# Nanobody against methylated-DNA–protein-cysteine methyltransferase: the interface, trial by trial

Target, methylated-DNA–protein-cysteine methyltransferase (possibly one domain of it): MFLTRLDSPIGRLELVGDEVAVTALTIERDGVLPHDGEPERSNDVLDAACEQLVEYFAGTRTEFDVPVRLVGTPFQRAVWGELERLGWGEATSYGALAAAVGRPGSARAIGGAVGANPVPIIVGCHRVLASDGRITGYSGGEGIPTKLWLLGHERIGFAA

Starting binder, a nanobody (VHH): QVQLVESGGGLVQAGGSLRLSCAASGSVFSITLAGWYRQAPGKQRELVAVILDTGITYYADSVEGRSTISSDNAKNTVYLQLSSLKPEDTAVYYCNAYIPTSPDSFRAYNYWGQGTQVTVSS

Here is the predicted structure of the unmutated complex.
Amino acid sequence: MFLTRLDSPIGRLELVGDEVAVTALTIERDGVLPHDGEPERSNDVLDAACEQLVEYFAGTRTEFDVPVRLVGTPFQRAVWGELERLGWGEATSYGALAAAVGRPGSARAIGGAVGANPVPIIVGCHRVLASDGRITGYSGGEGIPTKLWLLGHERIGFAA
Amino acid sequence: QVQLVESGGGLVQAGGSLRLSCAASGSVFSITLAGWYRQAPGKQRELVAVILDTGITYYADSVEGRSTISSDNAKNTVYLQLSSLKPEDTAVYYCNAYIPTSPDSFRAYNYWGQGTQVTVSS
């Protein structure tokens, strides 16, 4: 297991990877990360991911070019694959995602898969809104405030 | 060390209003993101409102239309105006803020206040 940490405007980030890909990204909550106390052991993939995240937070990068490995059920991987199609400043809805993966009407199941995204920020689960444009939740960091920061950073509008 | 101190709570009759304040003290250069939360006895803490340094605001459904979050950057203070208060708004209200470690720091720490009690009588 390769492990590194990165400072950010939304708290510390923890990146976990294997030899060739990022496998997890966690945004700290209440000052806590899953592997706090474990020594960092980075590699070329995590170093590249960190450099790109620094550029992303500085506003000079809008796309990530780093391999990710998203482990999950076939349904989860299909949803996360659709999230990977979203770019900076783009949004979608839970309903649109449901249709895109061939399961119209499954917005609740989509919400579960979106929230289980192992590599947030790089895989843009924060770009998913309700069909009316409202924010209904976020599983990363401090929750909705973290999502609001990411949406504002990417200039994605949402309904009050 | 940065500290957040809430004030402005108290006992109020239903239909009344209160203005809560959250003052940040210590080495504070800016507040980039702040929020108000509340927790009733035996319940989980819930989000009430958020304000970003960009002016973007967010309100939970339970207080939408009855609350206004604002900030005064010169005083490093965040406010929550609550109106049309209901008994179900009774809770301890906590403020939360992201504050950069220095003027040039890319990192911000998340701080919590100690809370202020709001009690709404019927």

Residues are numbered sequentially along each chain shown, not by an antibody scheme. Everything here about structure and binding was computed; none of it was measured.

## The target site

The target is a DNA repair enzyme that takes alkyl groups from damaged DNA onto one of its own cysteines. The site combined a greasy helix face (Ile144, Pro145, Leu148, Trp149) with a loop at Ser8, Pro9 and Ile10. Charged residues surrounded them: Asp7, Glu28, Asp30 and Glu142 were acidic, Arg12 and Arg134 basic.

In the starting model, binder residues Leu33, Leu47, Val50, Leu52 and Tyr58 covered the helix, while Ile56 touched target Phe158. Binder Asp61 and Glu64 formed salt bridges with target Arg134. The CDR3 supplied Tyr98, Phe106, Arg107 and Ala108, which met the Ser8 loop and its charged neighbors.

## CDR3 against the Ser8 loop

Trial 1 combined phenylalanine 106 to tyrosine with alanine 108 to phenylalanine. Per the modelling, the pair appeared to compromise binding badly, and the best design so far was unchanged. Phe106 had rested on the target's Pro9, Phe57 and Ala58, and the backbone of Ala108 had hydrogen-bonded with the backbone of Ser8. Neither new side chain could be placed reliably. Extra bulk at 108 may have crowded the loop, but the trial did not separate the two substitutions.

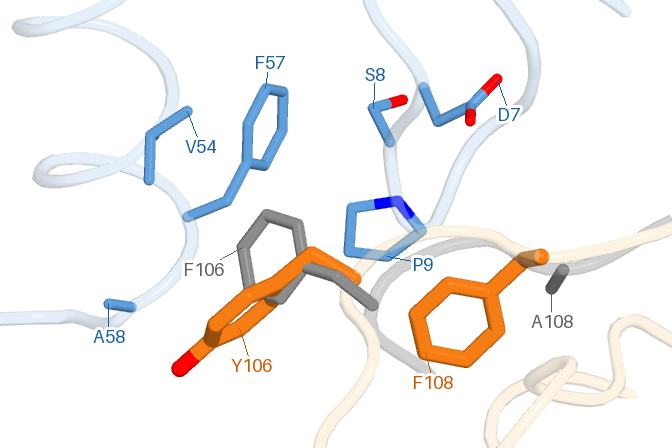
Phenylalanine 106 to tyrosine and alanine 108 to phenylalanine, with the old side chains in gray, the new ones in orange and target residues including Ser8, Pro9 and Phe57 in blue. These views use one predicted model apiece and draw its polar contacts as dashes; the text counts only contacts that most of the models share.

Trial 2 was tyrosine 98 to isoleucine, in the CDR3. In this model, the substitution appeared to leave the binder far worse at binding the target, so it was dropped. Tyr98 had lain against the target's Ile10 and Glu142; Ile98 only grazed Pro9. A new salt bridge between binder Arg45 and target Asp30 did not make up for this. Isoleucine is smaller and has no aromatic ring, which probably left this spot poorly filled.

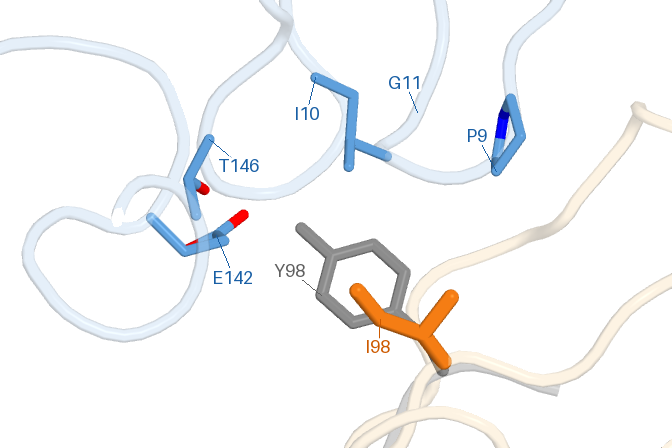
Tyrosine 98 to isoleucine, shown near target residues Ile10, Pro9 and Glu142.

## CDR1 and CDR2 on the helix

Trial 3 joined tyrosine 58 to valine, tyrosine 98 to glutamate and phenylalanine 106 to serine. The triple change was predicted to hurt binding badly, and the best design so far stood. Tyr58, in CDR2, had covered the target's Ile135, Ile144 and Leu148. None of the three replacements had a dependable position. One likely problem was Glu98, which would bring negative charge toward Glu142, though the blame cannot be divided.

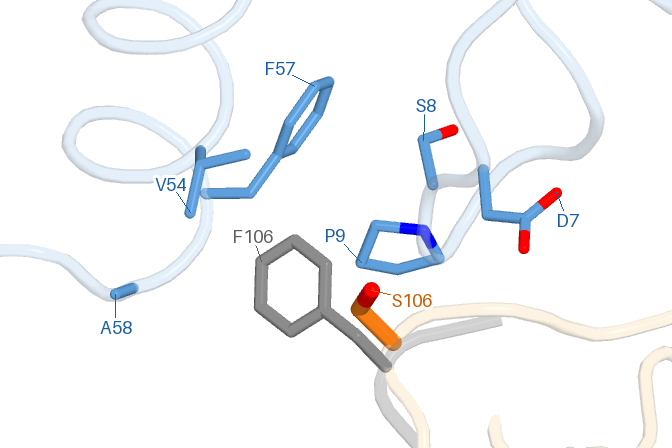
Phenylalanine 106 to serine, laid onto the earlier design's pose, near target residues Pro9, Phe57 and Ala58.

Trial 4 paired leucine 33 to tyrosine, in CDR1, with tyrosine 58 to serine. The double substitution was predicted to compromise affinity for the target severely, and it was not kept. Leu33 had sat on the target's Pro145 and Trp149, with Tyr58 on its greasy patch nearby. The predicted placement of both new residues was unreliable. Serine is small and polar, so it probably could not cover what Tyr58 had covered; the effect of Tyr33 remains unclear.

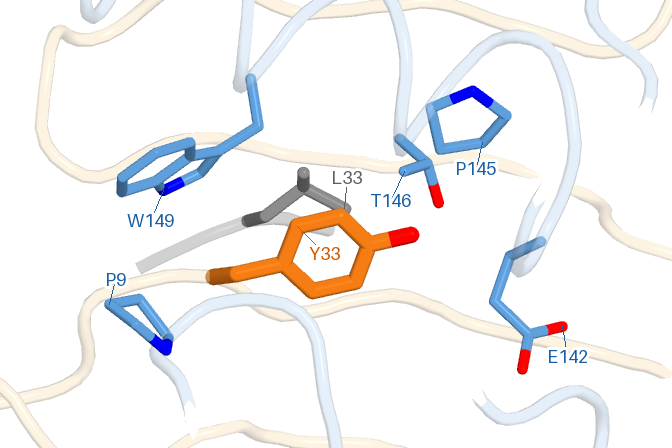
Leucine 33 to tyrosine, shown near target residues Pro145 and Trp149.

## Positions 107, 108 and 52

Trial 5 was arginine 107 to glutamate, in the CDR3. Per the modelling, it appeared to be neutral for binding, and the best design so far kept its arginine. Arg107 had formed a salt bridge with the target's Asp7 while sitting close to the like-charged Arg12. Glu107 still touched Asp7, now as a like charge. Losing one attraction while easing one repulsion may have roughly balanced out.

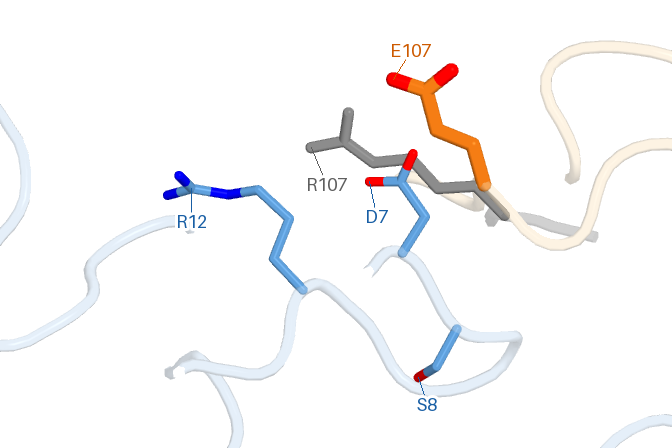
Arginine 107 to glutamate, shown near target residues Asp7 and Arg12.

Trial 6 combined leucine 52 to valine, in CDR2, with arginine 107 to tyrosine. In this model, the pair appeared to leave the binder worse at binding the target, and it was set aside. Val52 touched the target's Leu148 as well as Trp149, and Tyr107 stayed against Asp7 and Arg12 while adding Gly11. Binder Thr32 and Asn110 also gained contacts, with Trp149 and Glu142. The contacts therefore do not explain the loss, although the missing charge at 107 may have contributed.

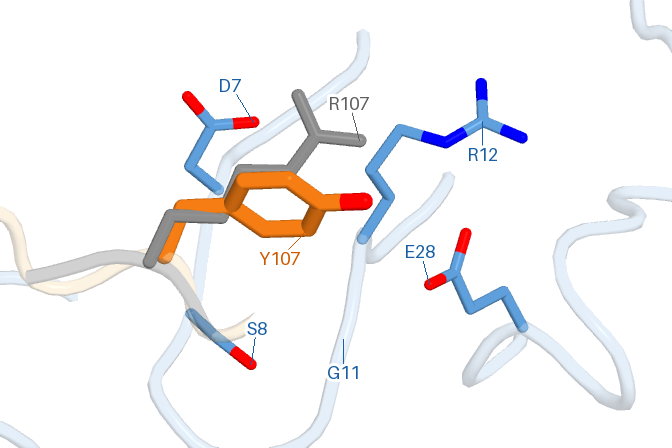
Arginine 107 to tyrosine, shown near target residues Asp7, Gly11 and Arg12.

Trial 7 was alanine 108 to methionine alone. The change was predicted to hurt binding badly, so alanine stayed. The backbone hydrogen bond between Ala108 and target Ser8 could no longer be relied on, because Met108 had no trustworthy placement. Methionine is much larger than alanine, and there was probably little room for it beside the loop.

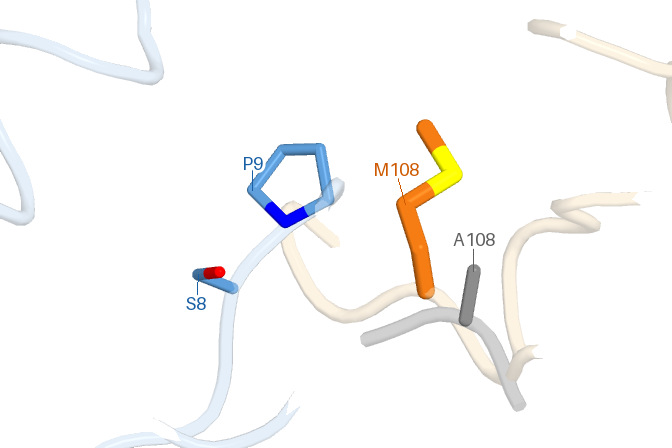
Alanine 108 to methionine, shown near target residues Ser8 and Pro9.

Trial 8 was leucine 52 to arginine. The substitution was predicted to compromise affinity for the target severely, and it was rejected. Leu52 had rested on the target's Trp149, whereas the position of Arg52 was too uncertain to interpret. A charged side chain was likely a poor replacement for a greasy one on this apolar surface.

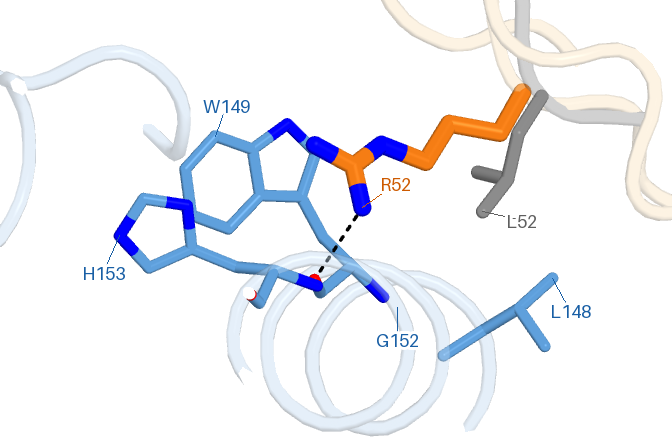
Leucine 52 to arginine, shown near target residues Leu148 and Trp149.

## CDR3 around Glu142, and Tyr58 again

Trial 9 paired phenylalanine 106 to tyrosine with asparagine 110 to alanine. Per the modelling, the pair appeared to compromise binding, and the best design so far was unchanged. Tyr106 kept Pro9 but lost the target's Phe57 and Ala58. Asn110 had only brushed Glu142, and Ala110 had no lasting contact at all. Binder Tyr98 also lost its contact with Glu142. The reduced contact fits the result, without showing which substitution mattered more.

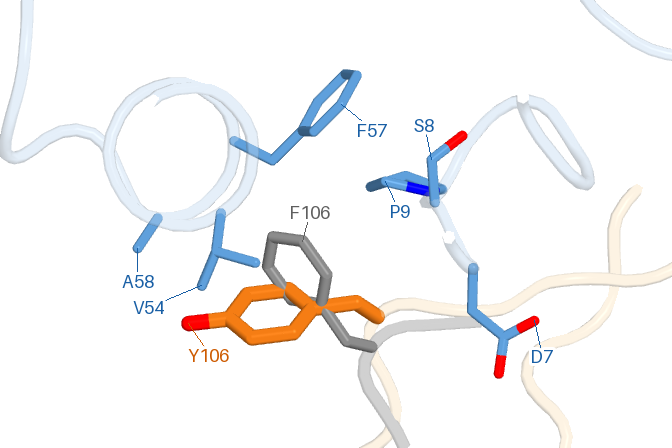
Phenylalanine 106 to tyrosine, shown near target residues Pro9, Phe57 and Ala58.

Trial 10 was asparagine 110 to glutamine. In this model, the substitution appeared to leave the binder better at binding the target, and it became the best design so far. Gln110 settled against the target's Glu142, which Asn110 had scarcely reached. In exchange, Tyr98 lost Glu142 and Phe106 lost Phe57. The longer polar side chain probably suited the acidic neighbor.

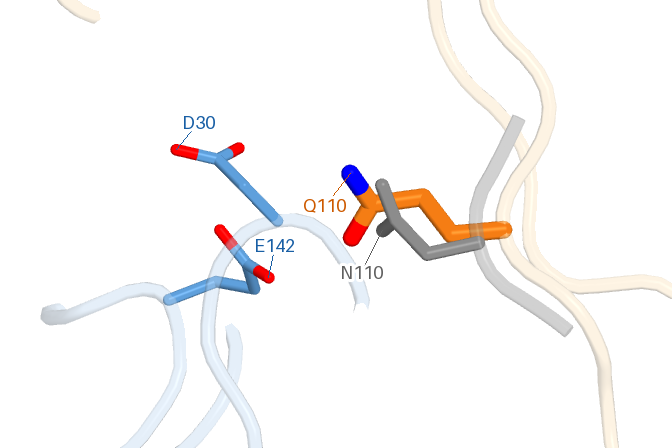
Asparagine 110 to glutamine, shown near target residues Asp30 and Glu142.

Trial 11 was tyrosine 58 to methionine. The change was predicted to hurt binding badly, and tyrosine was retained. Tyr58 had covered the target's Ile135, Ile144 and Leu148, while Met58 could not be placed with confidence. Methionine is greasy too, so greasiness alone was probably not enough; the aromatic ring likely mattered.

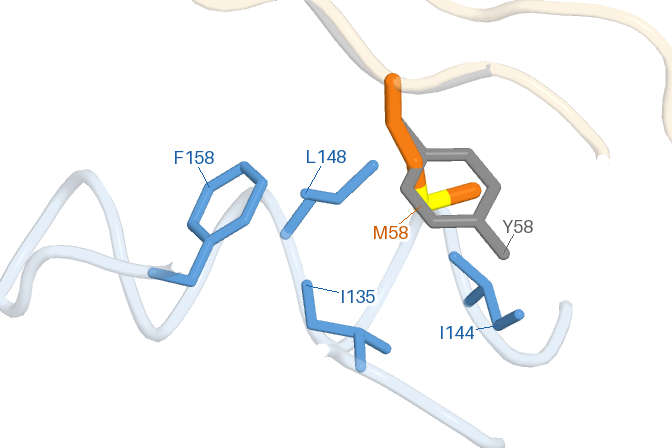
Tyrosine 58 to methionine, laid onto the earlier design's pose, near target residues Ile135, Ile144 and Leu148.

Trial 12 joined proline 100 to arginine, phenylalanine 106 to asparagine and glutamine 110 back to asparagine. The triple substitution was predicted to boost affinity for the target, and it became the best design so far. Position 100 had no steady target contact before or after. Phe106 had touched Val54 and Ala58; Asn106 met Ser8 instead. Asn110 only skimmed Asp30 and Glu142, but Tyr98 regained Glu142, with a hydrogen bond, and Thr32 reached Trp149. Polar Asn106 may have suited Ser8, but no single substitution can be credited.

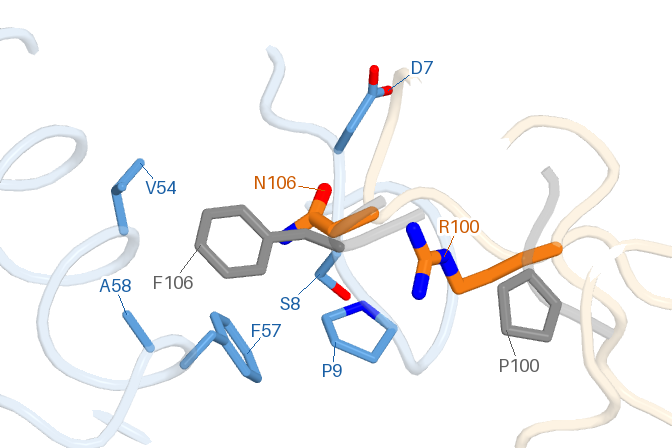
Phenylalanine 106 to asparagine and proline 100 to arginine, shown near target residues Ser8, Val54 and Ala58.

Trial 13 was tyrosine 98 to phenylalanine. Per the modelling, it appeared to be neutral for binding, and the best design so far kept tyrosine. Phe98 held on to the target's Ile10 and Glu142 but lost Gly11 and the hydrogen bond to Glu142. The ring that the two residues share probably did most of the work here.

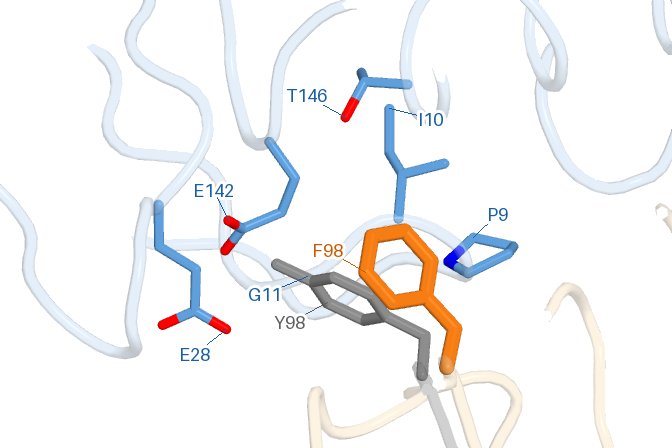
Tyrosine 98 to phenylalanine, shown near target residues Ile10, Gly11 and Glu142.

## Around Asp7 and Phe158

Trial 14 was arginine 107 to leucine. In this model, the substitution appeared to leave the binder worse at binding the target, and it was discarded. Leu107 still touched the target's Asp7 and Arg12 and added Gly11, but the hydrogen bond from binder Trp112 to Asp30 disappeared. An uncharged, greasy side chain was probably a weak match for such charged surroundings.

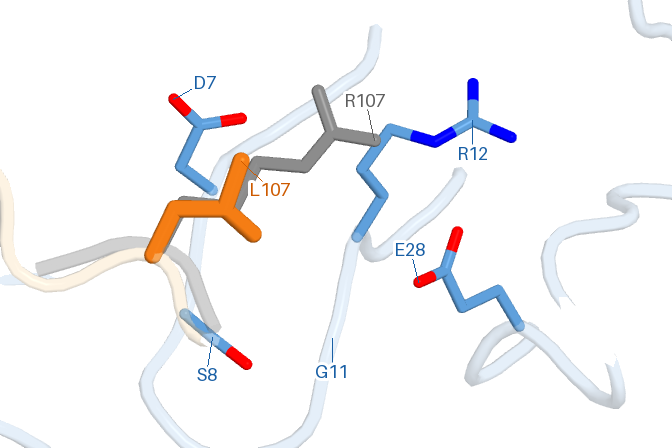
Arginine 107 to leucine, shown near target residues Asp7, Gly11 and Arg12.

Trial 15 combined threonine 32 to methionine, isoleucine 56 to leucine and serine 105 to arginine. The triple change was predicted to hurt binding badly, and nothing was carried forward. Met32 kept Pro9 but lost the target's Trp149. Leu56 held Phe158 and added Leu148, Arg105 merely grazed Asp7, as Ser105 had, and the backbone of Asn106 gained a hydrogen bond with that of Ser8. These contacts do not account for so large a drop.

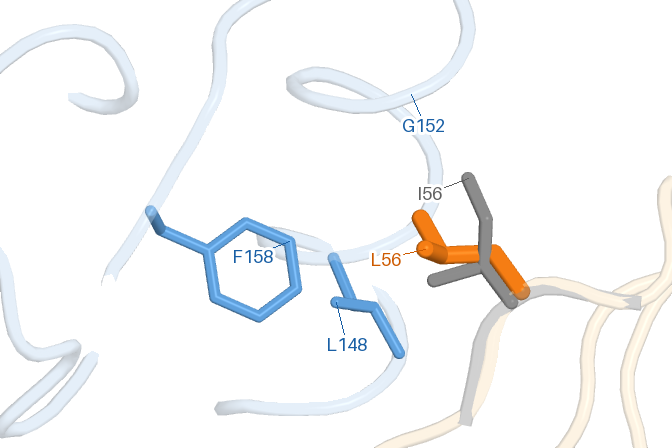
Isoleucine 56 to leucine, shown near target residues Leu148 and Phe158.

Trial 16 paired isoleucine 56 to phenylalanine with serine 105 to arginine. The double substitution was predicted to compromise affinity for the target severely, and the best design so far stood. Phe56 lost the target's Phe158 and only skimmed Gly152. New salt bridges, from Arg105 to Asp7 and from binder Arg107 to Glu28, did not compensate. The larger ring may have fitted poorly, though Arg105 could share the blame.

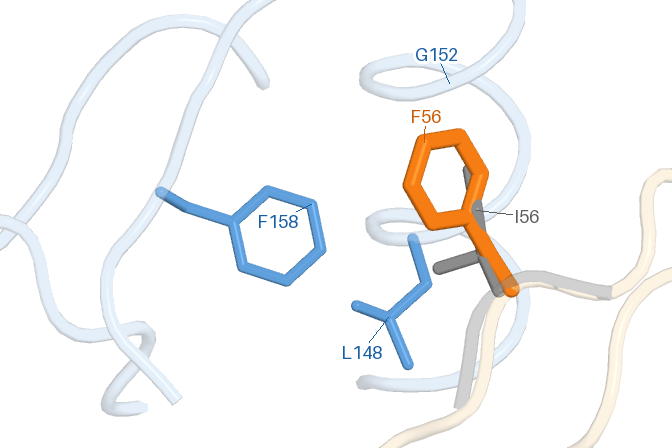
Isoleucine 56 to phenylalanine, shown near target residues Gly152 and Phe158.

## CDR3 among the acidic residues

Trial 17 paired threonine 32 to valine with tyrosine 98 to arginine. Per the modelling, the pair appeared to boost binding, and it became the best design so far. Val32 touched the target's Pro9 and Trp149 more lightly than Thr32 had. Arg98 kept Ile10 and formed salt bridges with Glu28 and Glu142. Opposite charges probably favored Arg98, but Val32 was not tested separately.

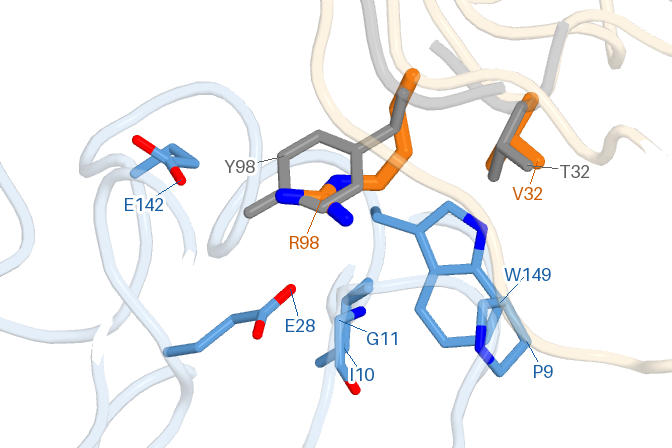
Tyrosine 98 to arginine and threonine 32 to valine, shown near target residues Glu28, Glu142 and Trp149.

Trial 18 joined leucine 52 to phenylalanine, arginine 107 to aspartate and alanine 108 to leucine. In this model, the trio appeared to leave the binder far worse at binding the target, and it was not adopted. Leu52 had covered Leu148 and Trp149, Arg107 had formed a salt bridge with Glu28, and Ala108 had touched Pro9 and bonded with Ser8 through its backbone. None of the replacements was placed reliably. Bulk at 108 was again a likely problem, but the shares cannot be separated.

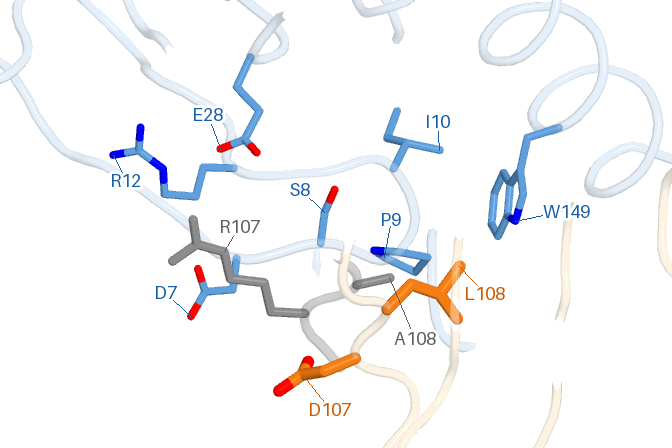
Alanine 108 to leucine and arginine 107 to aspartate, shown near target residues Asp7, Ser8, Pro9 and Glu28.

## The final design

The overall best was the design from trial 17, predicted to bind far better than the start. It carried threonine 32 to valine, tyrosine 98 to arginine, proline 100 to arginine and phenylalanine 106 to asparagine.

Final binder: QVQLVESGGGLVQAGGSLRLSCAASGSVFSIVLAGWYRQAPGKQRELVAVILDTGITYYADSVEGRSTISSDNAKNTVYLQLSSLKPEDTAVYYCNARIRTSPDSNRAYNYWGQGTQVTVSS

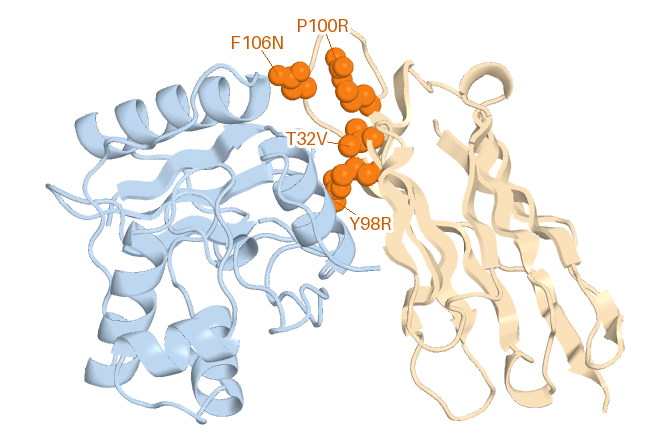
The whole final complex, with the target in pale blue, the binder in pale orange and the side chains that differ from the start as orange spheres.

## What this target wants from a binder

The predictions favor a greasy CDR2 surface on the helix. Tyrosine at 58 looks hardest to replace: methionine failed alone, and valine and serine failed in combinations. Leucine suits 52, where arginine alone was strongly disfavored; valine and phenylalanine fared badly only in company. Keeping Leu33 and Ile56 is the cautious choice, since their replacements were never tested alone.

At 108, the predictions favor a small alanine beside Ser8 and Pro9. Methionine alone was strongly disfavored, and phenylalanine and leucine appeared only in losing combinations.

Near Glu28 and Glu142, position 98 favors an aromatic residue or, in the final setting, arginine. Isoleucine is best avoided, and glutamate looks risky. Position 107 accepted arginine or glutamate about equally in the starting design, but leucine was worse. Asparagine at 106 belongs to the best design, though its own contribution is unknown. At 110, glutamine helped the starting design, yet the final one carries asparagine, so the best choice there may depend on its neighbors.